# Shaping a minibinder against thiamine-phosphate synthase

The target is thiamine-phosphate synthase, an enzyme of vitamin B1 biosynthesis, from the Bacteroidota/Chlorobiota group. Its site is a surface of helices and loops where hydrophobic side chains lie among charged ones.

Target sequence: MRDPDFRYYLITDRKQCHPRPLTEVVKQACREGIKAVQLREKDLGGRALFALAGELREITRRWEARLFINDRTDVALAVGADGVHCRETGVSPARIKNLQSSLVVGSSVHSIEASRRAEKEGADFLLFGPVFYTASKAKYGAPQGIEALQEVVEAAAVPVFAVGGITPERAPQCRSAGAYGVAGISSVMPADSVEQQVNRWRSILHTL

Starting binder, 71 residues: DDDDDELLDRVFDALHAFMADPDEEPDEDDLEDLLERARDRFEDDAPMQRVISKVMRQFERIRRRRRRRRR

In silico complex, binder last:
């Protein structure tokens, strides 16, 4: 079975957790039922990322959640992560699978052409977006929208997660378009109550 | 230890570059040297030994293919 066992893909941003440590937010999220975490801290060098990944590996293992490392396959192998997340312009899914075929590979894609390429190269699931407006992606132009999401979902043979501006209110539209699940940062990372936000996502998605 | 930290920094930097583009690796002798030093320095770190072994195997495969094909 190749389908992910999760419907909410939590992406980290430790700066949004401040003043709480990232590890405390992730621990709370996993305790409340989050099953998948992508460690994405682009400003950390390899050694610092390795240390943080080790801490998150212990947390995610305790709660039987999956751990993905953004970009750094070397770190993923070193801490025994479940998988790696690829950017469109980064290391290909094929190279990652060649190093260790058991690594699960998720890929960020921004077009139907990129989604076809990522799947052909061995991506196990896709993140497509931004579907809605987000400040972090404003410099790349208008969001892709629900129609584009639906087109990618229809073309892909692997699960597609919607990302970019996905609030609980917007998630049903993504699911109706055929998204397998959703991915996000800001719904959980800065939340005053991680428990409340995770419960909202469970209610909307029916499973995490 | 500061020396271990510096070695790890260099190892992860080299691994990152290798993962990004193994065909344009700046100096394959430098990566192999760093990995051998890390293997010795962190011999009791099973996760580190596993990643080193996988990368070295990939590195040797690329070198063997280039030499045997002669093109």
């Amino acid at each position: 079975m190749r389908d992910p066992d999760f419907r909410y893909y939590l992406i980290t941003d430790r700066k949004q957790c401040h003043p709480r440590p990232l590890t405390e937010v992730v621990k709370q999220a996993c305790r409340e039922g989050i099953k998948a975490v992508q460690l994405r801290e682009k400003d950390l060098g390899g050694r610092a990322l390795f240390a943080l990944a080790g801490e998150l590996r212990e947390i995610t293992r305790r709660w039987e959640a999956r751990l993905f490392i953004n970009d750094r396959t070397d770190v993923a192998l070193a801490v025994g992560a479940d998988g790696v997340h690829c950017r469109e312009t980064g290391v290909s899914p094929a190279r990652i699978k060649n190093l260790q075929s058991s690594l699960v590979v998720g890929s960020s894609v921004h077009s139907i052409e990129a989604s076809r390429r990522a799947e052909k190269e061995g991506a196990d699931f896709l993140l497509f977006g931004p579907v809605f407006y987000t400040a972090s992606k404003a410099k790349y132009g208008a969001p892709q929208g629900i129609e584009a999401l639906q087109e990618v979902v229809e073309a892909a043979a692997v699960p597609v997660f919607a990302v970019g501006g996905i609030t609980p209110e917007r998630a049903p539209q993504c699911r109706s378009a055929g998204a397998y699940g959703v991915a996000g940062i800001s719904s959980v990372m800065p939340a005053d109550s991680v428990e409340q936000q995770v419960n909202r996502w469970r209610s909307i998605l029916h499973t995490l | 230890d500061d020396d271990d930290d510096e070695l790890l920094d260099r190892v992860f930097d080299a691994l990152h570059a290798f993962m990004a583009d193994p065909d344009e690796e700046p100096d394959e002798d430098d990566l192999e040297d760093l990995l051998e030093r890390a293997r010795d320095r962190f011999e009791d770190d099973a996760p580190m030994q596993r990643v080193i072994s996988k990368v070295m195997r990939q590195f040797e495969r690329i070198r063997r293919r280039r030499r045997r094909r002669r093109r």

All structures here, and the effect of every replacement, are inferred from computer predictions rather than measured.

At the start, binder helix 1 runs from target R47, past R72 and D74, to L99, while binder helix 3 lies against target L77, A78, L99 and Q100. Each mutant is made from the best design so far and compared with it. Replacements are always in the binder.

## Helix 1 and the target's charged surface

What happens with L8→M/A20→I, toward opposite ends of helix 1?

Result: Predicted binding is reduced. Binder M8 rests against target R47 as the leucine did, and I20 packs against target V91, which the alanine only grazed. Meanwhile, binder K54 loses its contact with target L77. Extra hydrophobic contact in one place does not guarantee a better interface, though the cost cannot be assigned to either replacement alone.

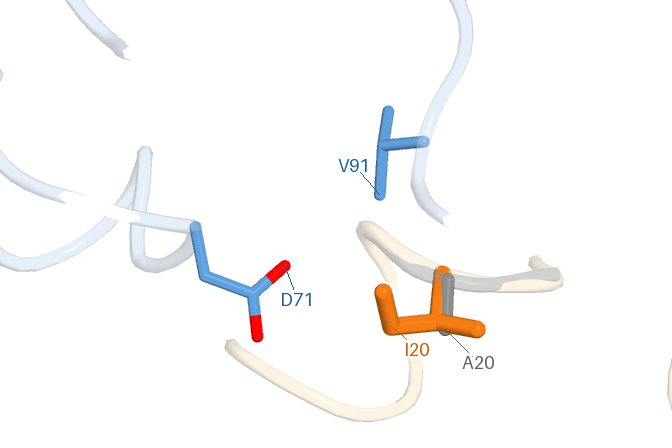
A20→I beside target D71 and V91, with the old side chain in gray, the new one in orange and target residues in blue. Only one of the repeated predictions is pictured each time, with dashes for its possible hydrogen bonds; the text goes by what most predictions agree on, which may be fewer bonds.

What does D13→S do in the middle of helix 1?

Result: It is expected to hurt. Binder D13 only brushes target R72, yet the mutant cannot be placed reliably on the target. The contacts do not explain this, although a negative charge near the arginine may be useful even without a close pairing.

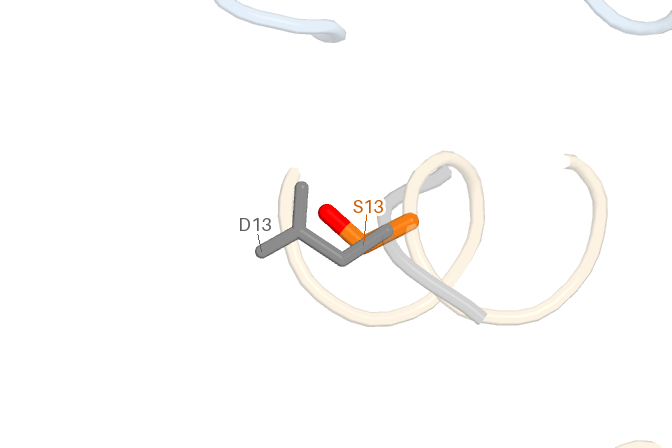
D13→S, with no target residue near enough to be drawn.

How does L15→F/M19→K, farther along helix 1, fare?

Result: The pair is predicted to impair binding severely. In the starting design, binder L15 and M19 both lie against target D74, and M19 also reaches target L99. The mutant has no dependable modelled position. A rigid ring may crowd position 15, or a charged lysine may sit poorly beside the target's leucine.

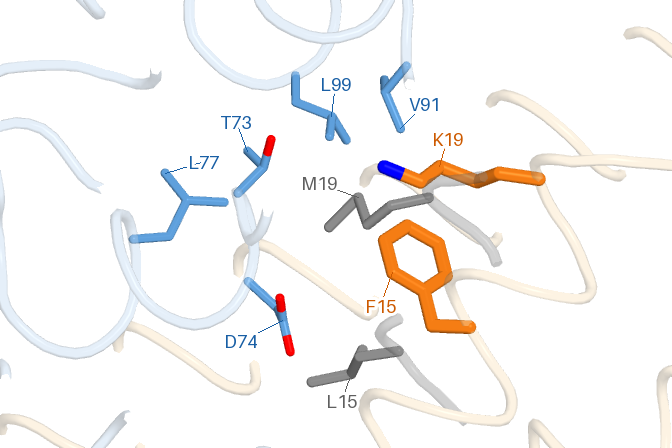
L15→F/M19→K laid onto the earlier design's pose, with target T73, D74, L77, V91 and L99.

What about L15→Y/K54→E, which alters helices 1 and 3 together?

Result: This mutant is expected to reduce affinity. Binder L15 originally touches target D74, while K54 lies along target L77 and hydrogen-bonds to Q100. Where the new side chains would sit is uncertain. Both mutants with an aromatic ring at position 15 fare poorly, which suggests limited room, but each carries another replacement, here a charge reversal.

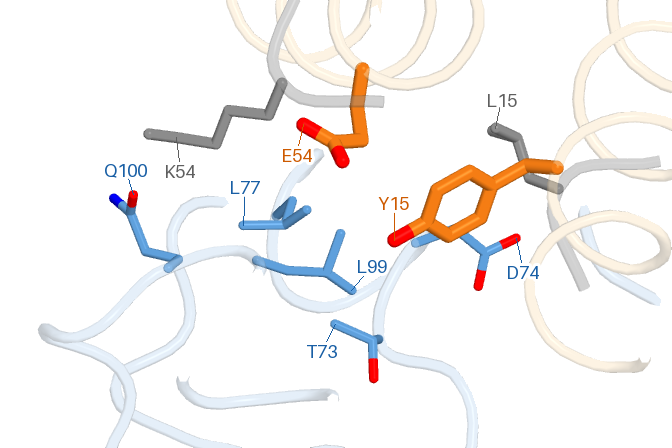
L15→Y/K54→E with target T73, D74, L77, L99 and Q100.

What follows from D5→S/H16→A, which shortens two polar side chains on helix 1?

Result: Predicted binding is reduced. Binder D5 forms a salt bridge with target R47, and H16 packs against and hydrogen-bonds to target R72. Serine lacks the charge and alanine the polar ring, so either loss could matter, but the mutant's placement is too uncertain to tell.

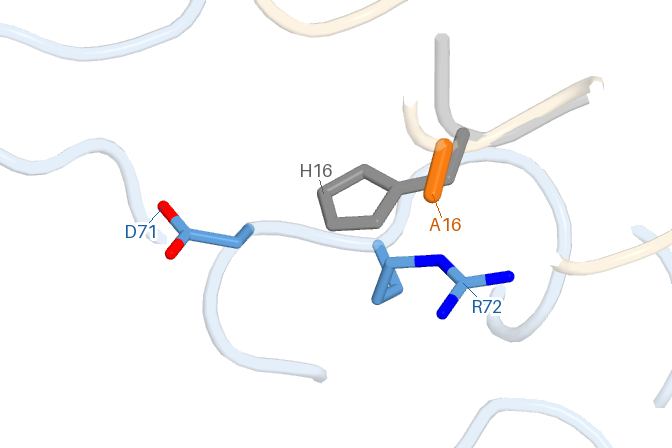
H16→A near target D71 and R72.

How does helix 1 respond to L8→K alone?

Result: This replacement is expected to hurt badly. Binder L8 lies against target R47, and with lysine there no convincing complex emerges. A likely reason is that it puts a positive charge beside the arginine that binder D5 and D9 hold through salt bridges. The starting design remains the best so far.

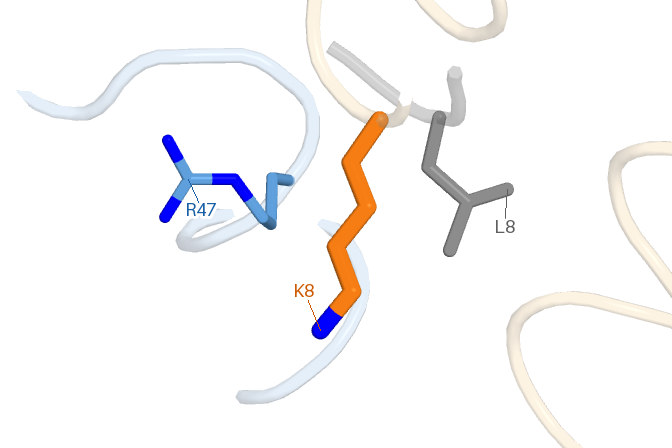
L8→K beside target R47.

What is the effect of D13→E/M19→T, both on helix 1?

Result: Predicted binding is improved, and both replacements are carried forward. Binder E13 keeps the negative charge but has no lasting contact with the target. T19 preserves the methionine's packing against target D74 and L99, and its backbone now hydrogen-bonds to target R95. Binder P47 also meets target F50. The compact threonine may let the helix settle closer, though neither replacement is tested alone.

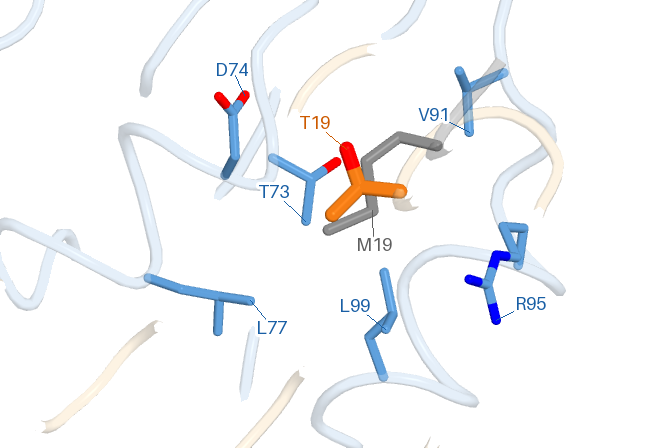
M19→T among target T73, D74, L77, V91, R95 and L99.

## Helix 3 and the patch around target L77 and L99

What happens with D5→E on helix 1 and K54→Y on helix 3, combined as D5→E/K54→Y?

Result: The combination is expected to reduce affinity sharply. Binder E5 still touches target R47 but loses the aspartate's salt bridge and backbone hydrogen bond, so matching the charge may not be enough. Y54 keeps a hydrogen bond to target Q100, adds one to the backbone of target L99 and packs against L77. However, binder P47, V51 and Q58 lose contacts with target F50, D74 and L99, respectively. The damage could come from either helix.

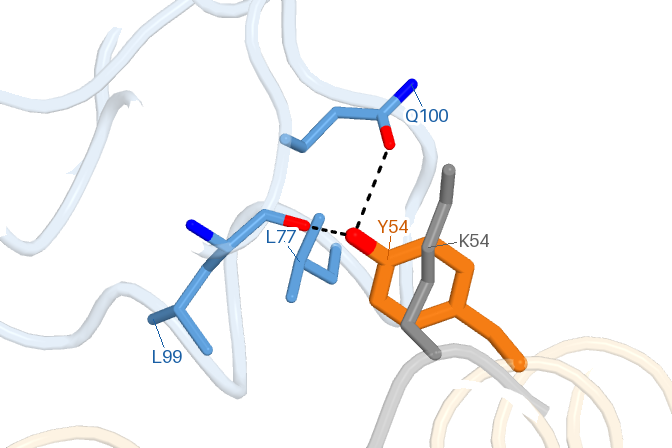
K54→Y with target L77, L99 and Q100.

How does V51→A/Q58→L, along helix 3, fare?

Result: It is predicted to improve binding and becomes the best design so far. Binder V51 touched target D74, L77 and A78, whereas the smaller A51 sits against target F50 and A78. At binder position 58, glutamine's contact with target L99 gives way to leucine's with L77. Elsewhere, binder E25 gains a salt bridge to target R95, binder M48 takes over from P47 on target F50, and binder K54 reaches target G80. Together, the replacements may seat the helix better on this largely nonpolar patch.

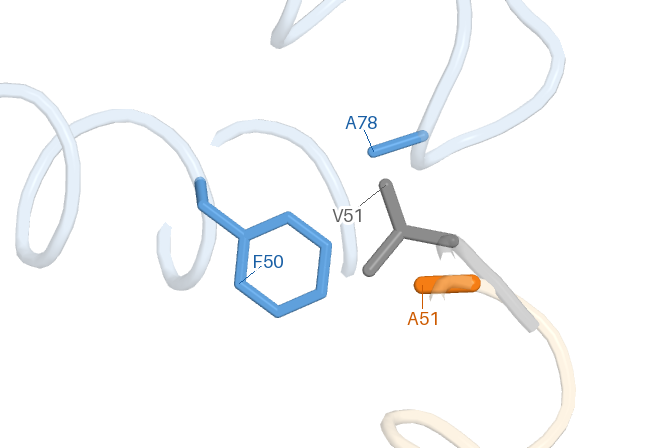
V51→A with target F50 and A78, the old binder laid onto the new pose.

What does L58→W do on the same helix?

Result: The replacement is expected to enhance affinity, and it is kept. Where leucine touched only target L77, binder W58 spreads across target L77, L99 and Q100 and hydrogen-bonds to the L99 backbone. Tryptophan offers both a broad nonpolar face and an NH donor, which probably suits leucines lying beside a free backbone carbonyl. Binder F12 also gains contact with target V75, and binder R65 a hydrogen bond to target N98. Hydrogen bonds from binder T19 to target R95 and from binder R61 to target Q100 are lost.

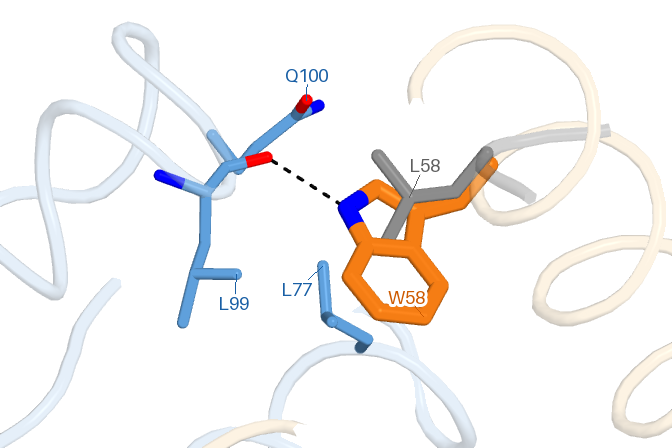
L58→W with target L77, L99 and Q100.

What comes of K54→N/W58→L, one helical turn apart?

Result: Predicted binding is greatly reduced. Binder N54 exchanges the lysine's contact with target G80 for a hydrogen bond to the backbone of target A78. L58 touches target L77 and L99 but gives up Q100 and the backbone hydrogen bond. The binder also loses its E25 salt bridge to target R95 and its I62 contact with target L99. Removing the tryptophan probably contributes, while the asparagine's share is unknown.

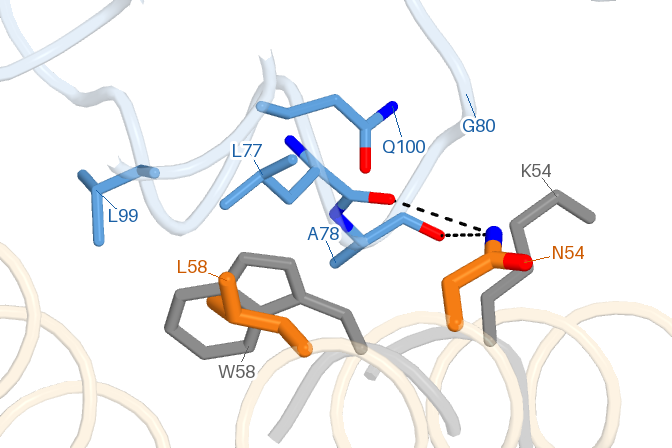
K54→N/W58→L with target L77, A78, G80, L99 and Q100.

And V55→L/R65→D, also on helix 3?

Result: Predicted binding is essentially unchanged, and the mutant is not kept. Binder L55 adds target L77 to the valine's contact with A78. D65 gives up the arginine's packing and hydrogen bonds with target N98, while binder R61 regains its bond to target Q100. Gains and losses may cancel, or each may matter little.

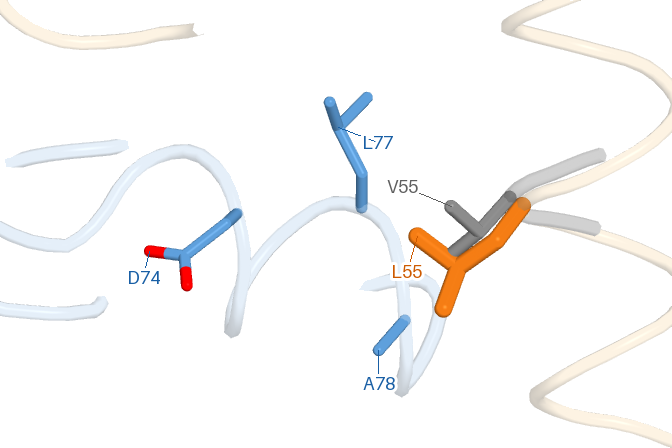
V55→L near target D74, L77 and A78.

How does D3→E/W58→L, in the N-terminal loop and helix 3, turn out?

Result: It is predicted to impair binding strongly. Binder position 3 makes no consistent target contact with either side chain. L58 again lacks the tryptophan's contact with target Q100 and its bond to the L99 backbone. Binder F12 also loses target V75 and A78, and binder E25 its salt bridge. Since the loop replacement is conservative and off the interface, losing W58 is the likely cause.

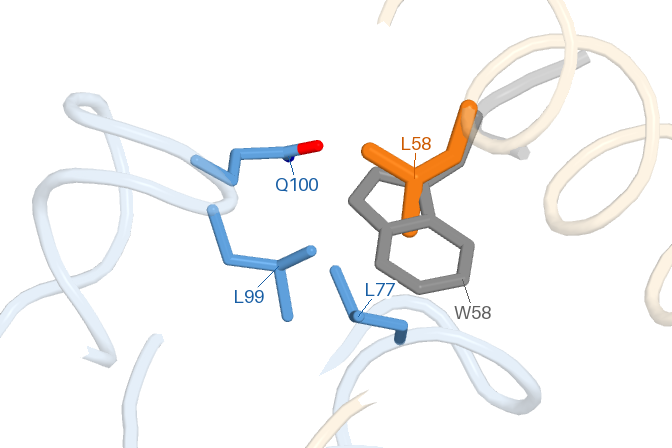
W58→L with target L77, L99 and Q100.

## The aromatics of helix 1 and the rim near target R95

What happens with F12→T/F18→A, which removes two rings from helix 1?

Result: This is expected to hurt a great deal. Binder F12 nestles among target G46, F50, V75 and A78, whereas T12 turns to target R72 and D74, hydrogen-bonding to both. A18 loses the backbone hydrogen bond that F18 made to target R95. The whole binder shifts, and its D4 replaces D5 as a salt-bridge partner of target R47. F12 plausibly anchors the helix in a hydrophobic pocket, although F18→A may share the blame.

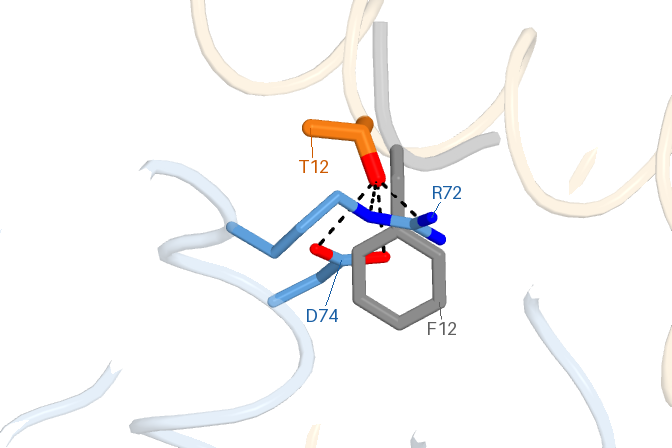
F12→T with target R72 and D74, the old binder laid onto the new pose.

What about E25→F/R65→Q, in the loop after helix 1 and late in helix 3?

Result: Expected affinity stays about the same, and neither replacement is carried forward. Neither new side chain holds on to the target, so the E25 salt bridge to target R95 and the R65 bonds to target N98 disappear. Binder D21 pairs with target R95 instead, perhaps compensating. For a second time, binder R65 appears dispensable.

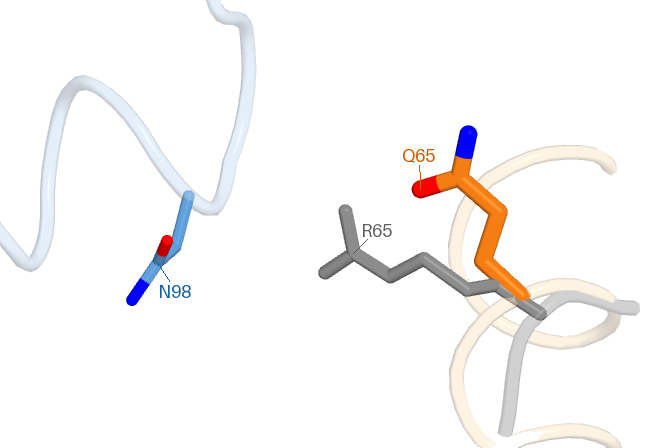
R65→Q beside target N98.

What does F18→W do on helix 1?

Result: It is expected to reduce affinity. Binder W18 keeps the backbone hydrogen bond to target R95 and adds packing against target L99, and the backbone of binder T19 also bonds to R95. These gains do not explain the outcome. The larger ring may simply fit less comfortably here.

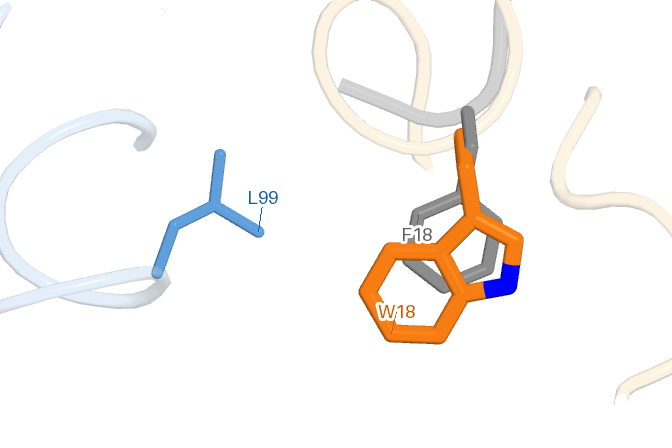
F18→W beside target L99.

## What the target wants from a binder

The best design overall is the mutant that introduced L58→W. It differs from the start by D13→E/M19→T/V51→A/Q58→W. Its predicted binding is greatly improved, and its interface is modelled with confidence.

Final binder: DDDDDELLDRVFEALHAFTADPDEEPDEDDLEDLLERARDRFEDDAPMQRAISKVMRWFERIRRRRRRRRR

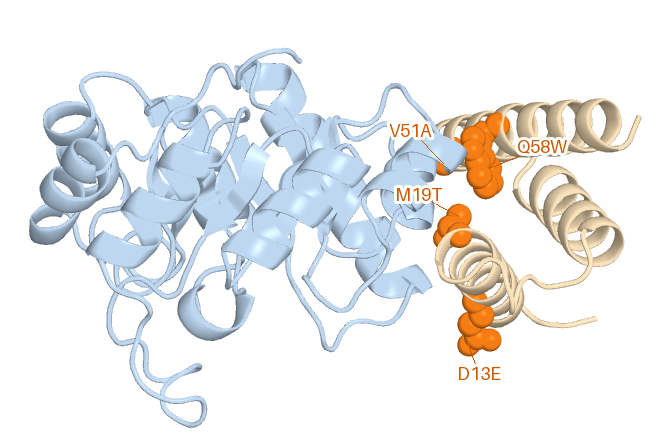
The whole final complex, with the target in pale blue, the binder in pale orange and side chains that differ from the start as orange spheres.

On binder helix 1, the predictions favor aspartates at positions 5 and 9 with leucine at 8, all gathered around target R47, and phenylalanine at 12 in the pocket formed by target G46, F50, V75 and A78. Binder L15, H16 and a compact T19 cover target R72, D74 and L99, with an acidic residue retained at binder position 13 and phenylalanine at 18.

On helix 3, the clearest preference is tryptophan at 58, spanning target L77, L99 and Q100 and bonding to the backbone. Binder M48 and a small A51 meet target F50, while binder K54, V55 and I62 complete the packing. The support for A51, E13 and T19 comes only from paired replacements. The rim contacts of binder E25 and R65 look negotiable.

The predictions argue against lysine at binder position 8, serine at 13, tryptophan at 18 and shrinking W58. Less directly, they also disfavor altering D5 or K54, a small polar residue at 12, aromatic rings at 15 and lysine at 19.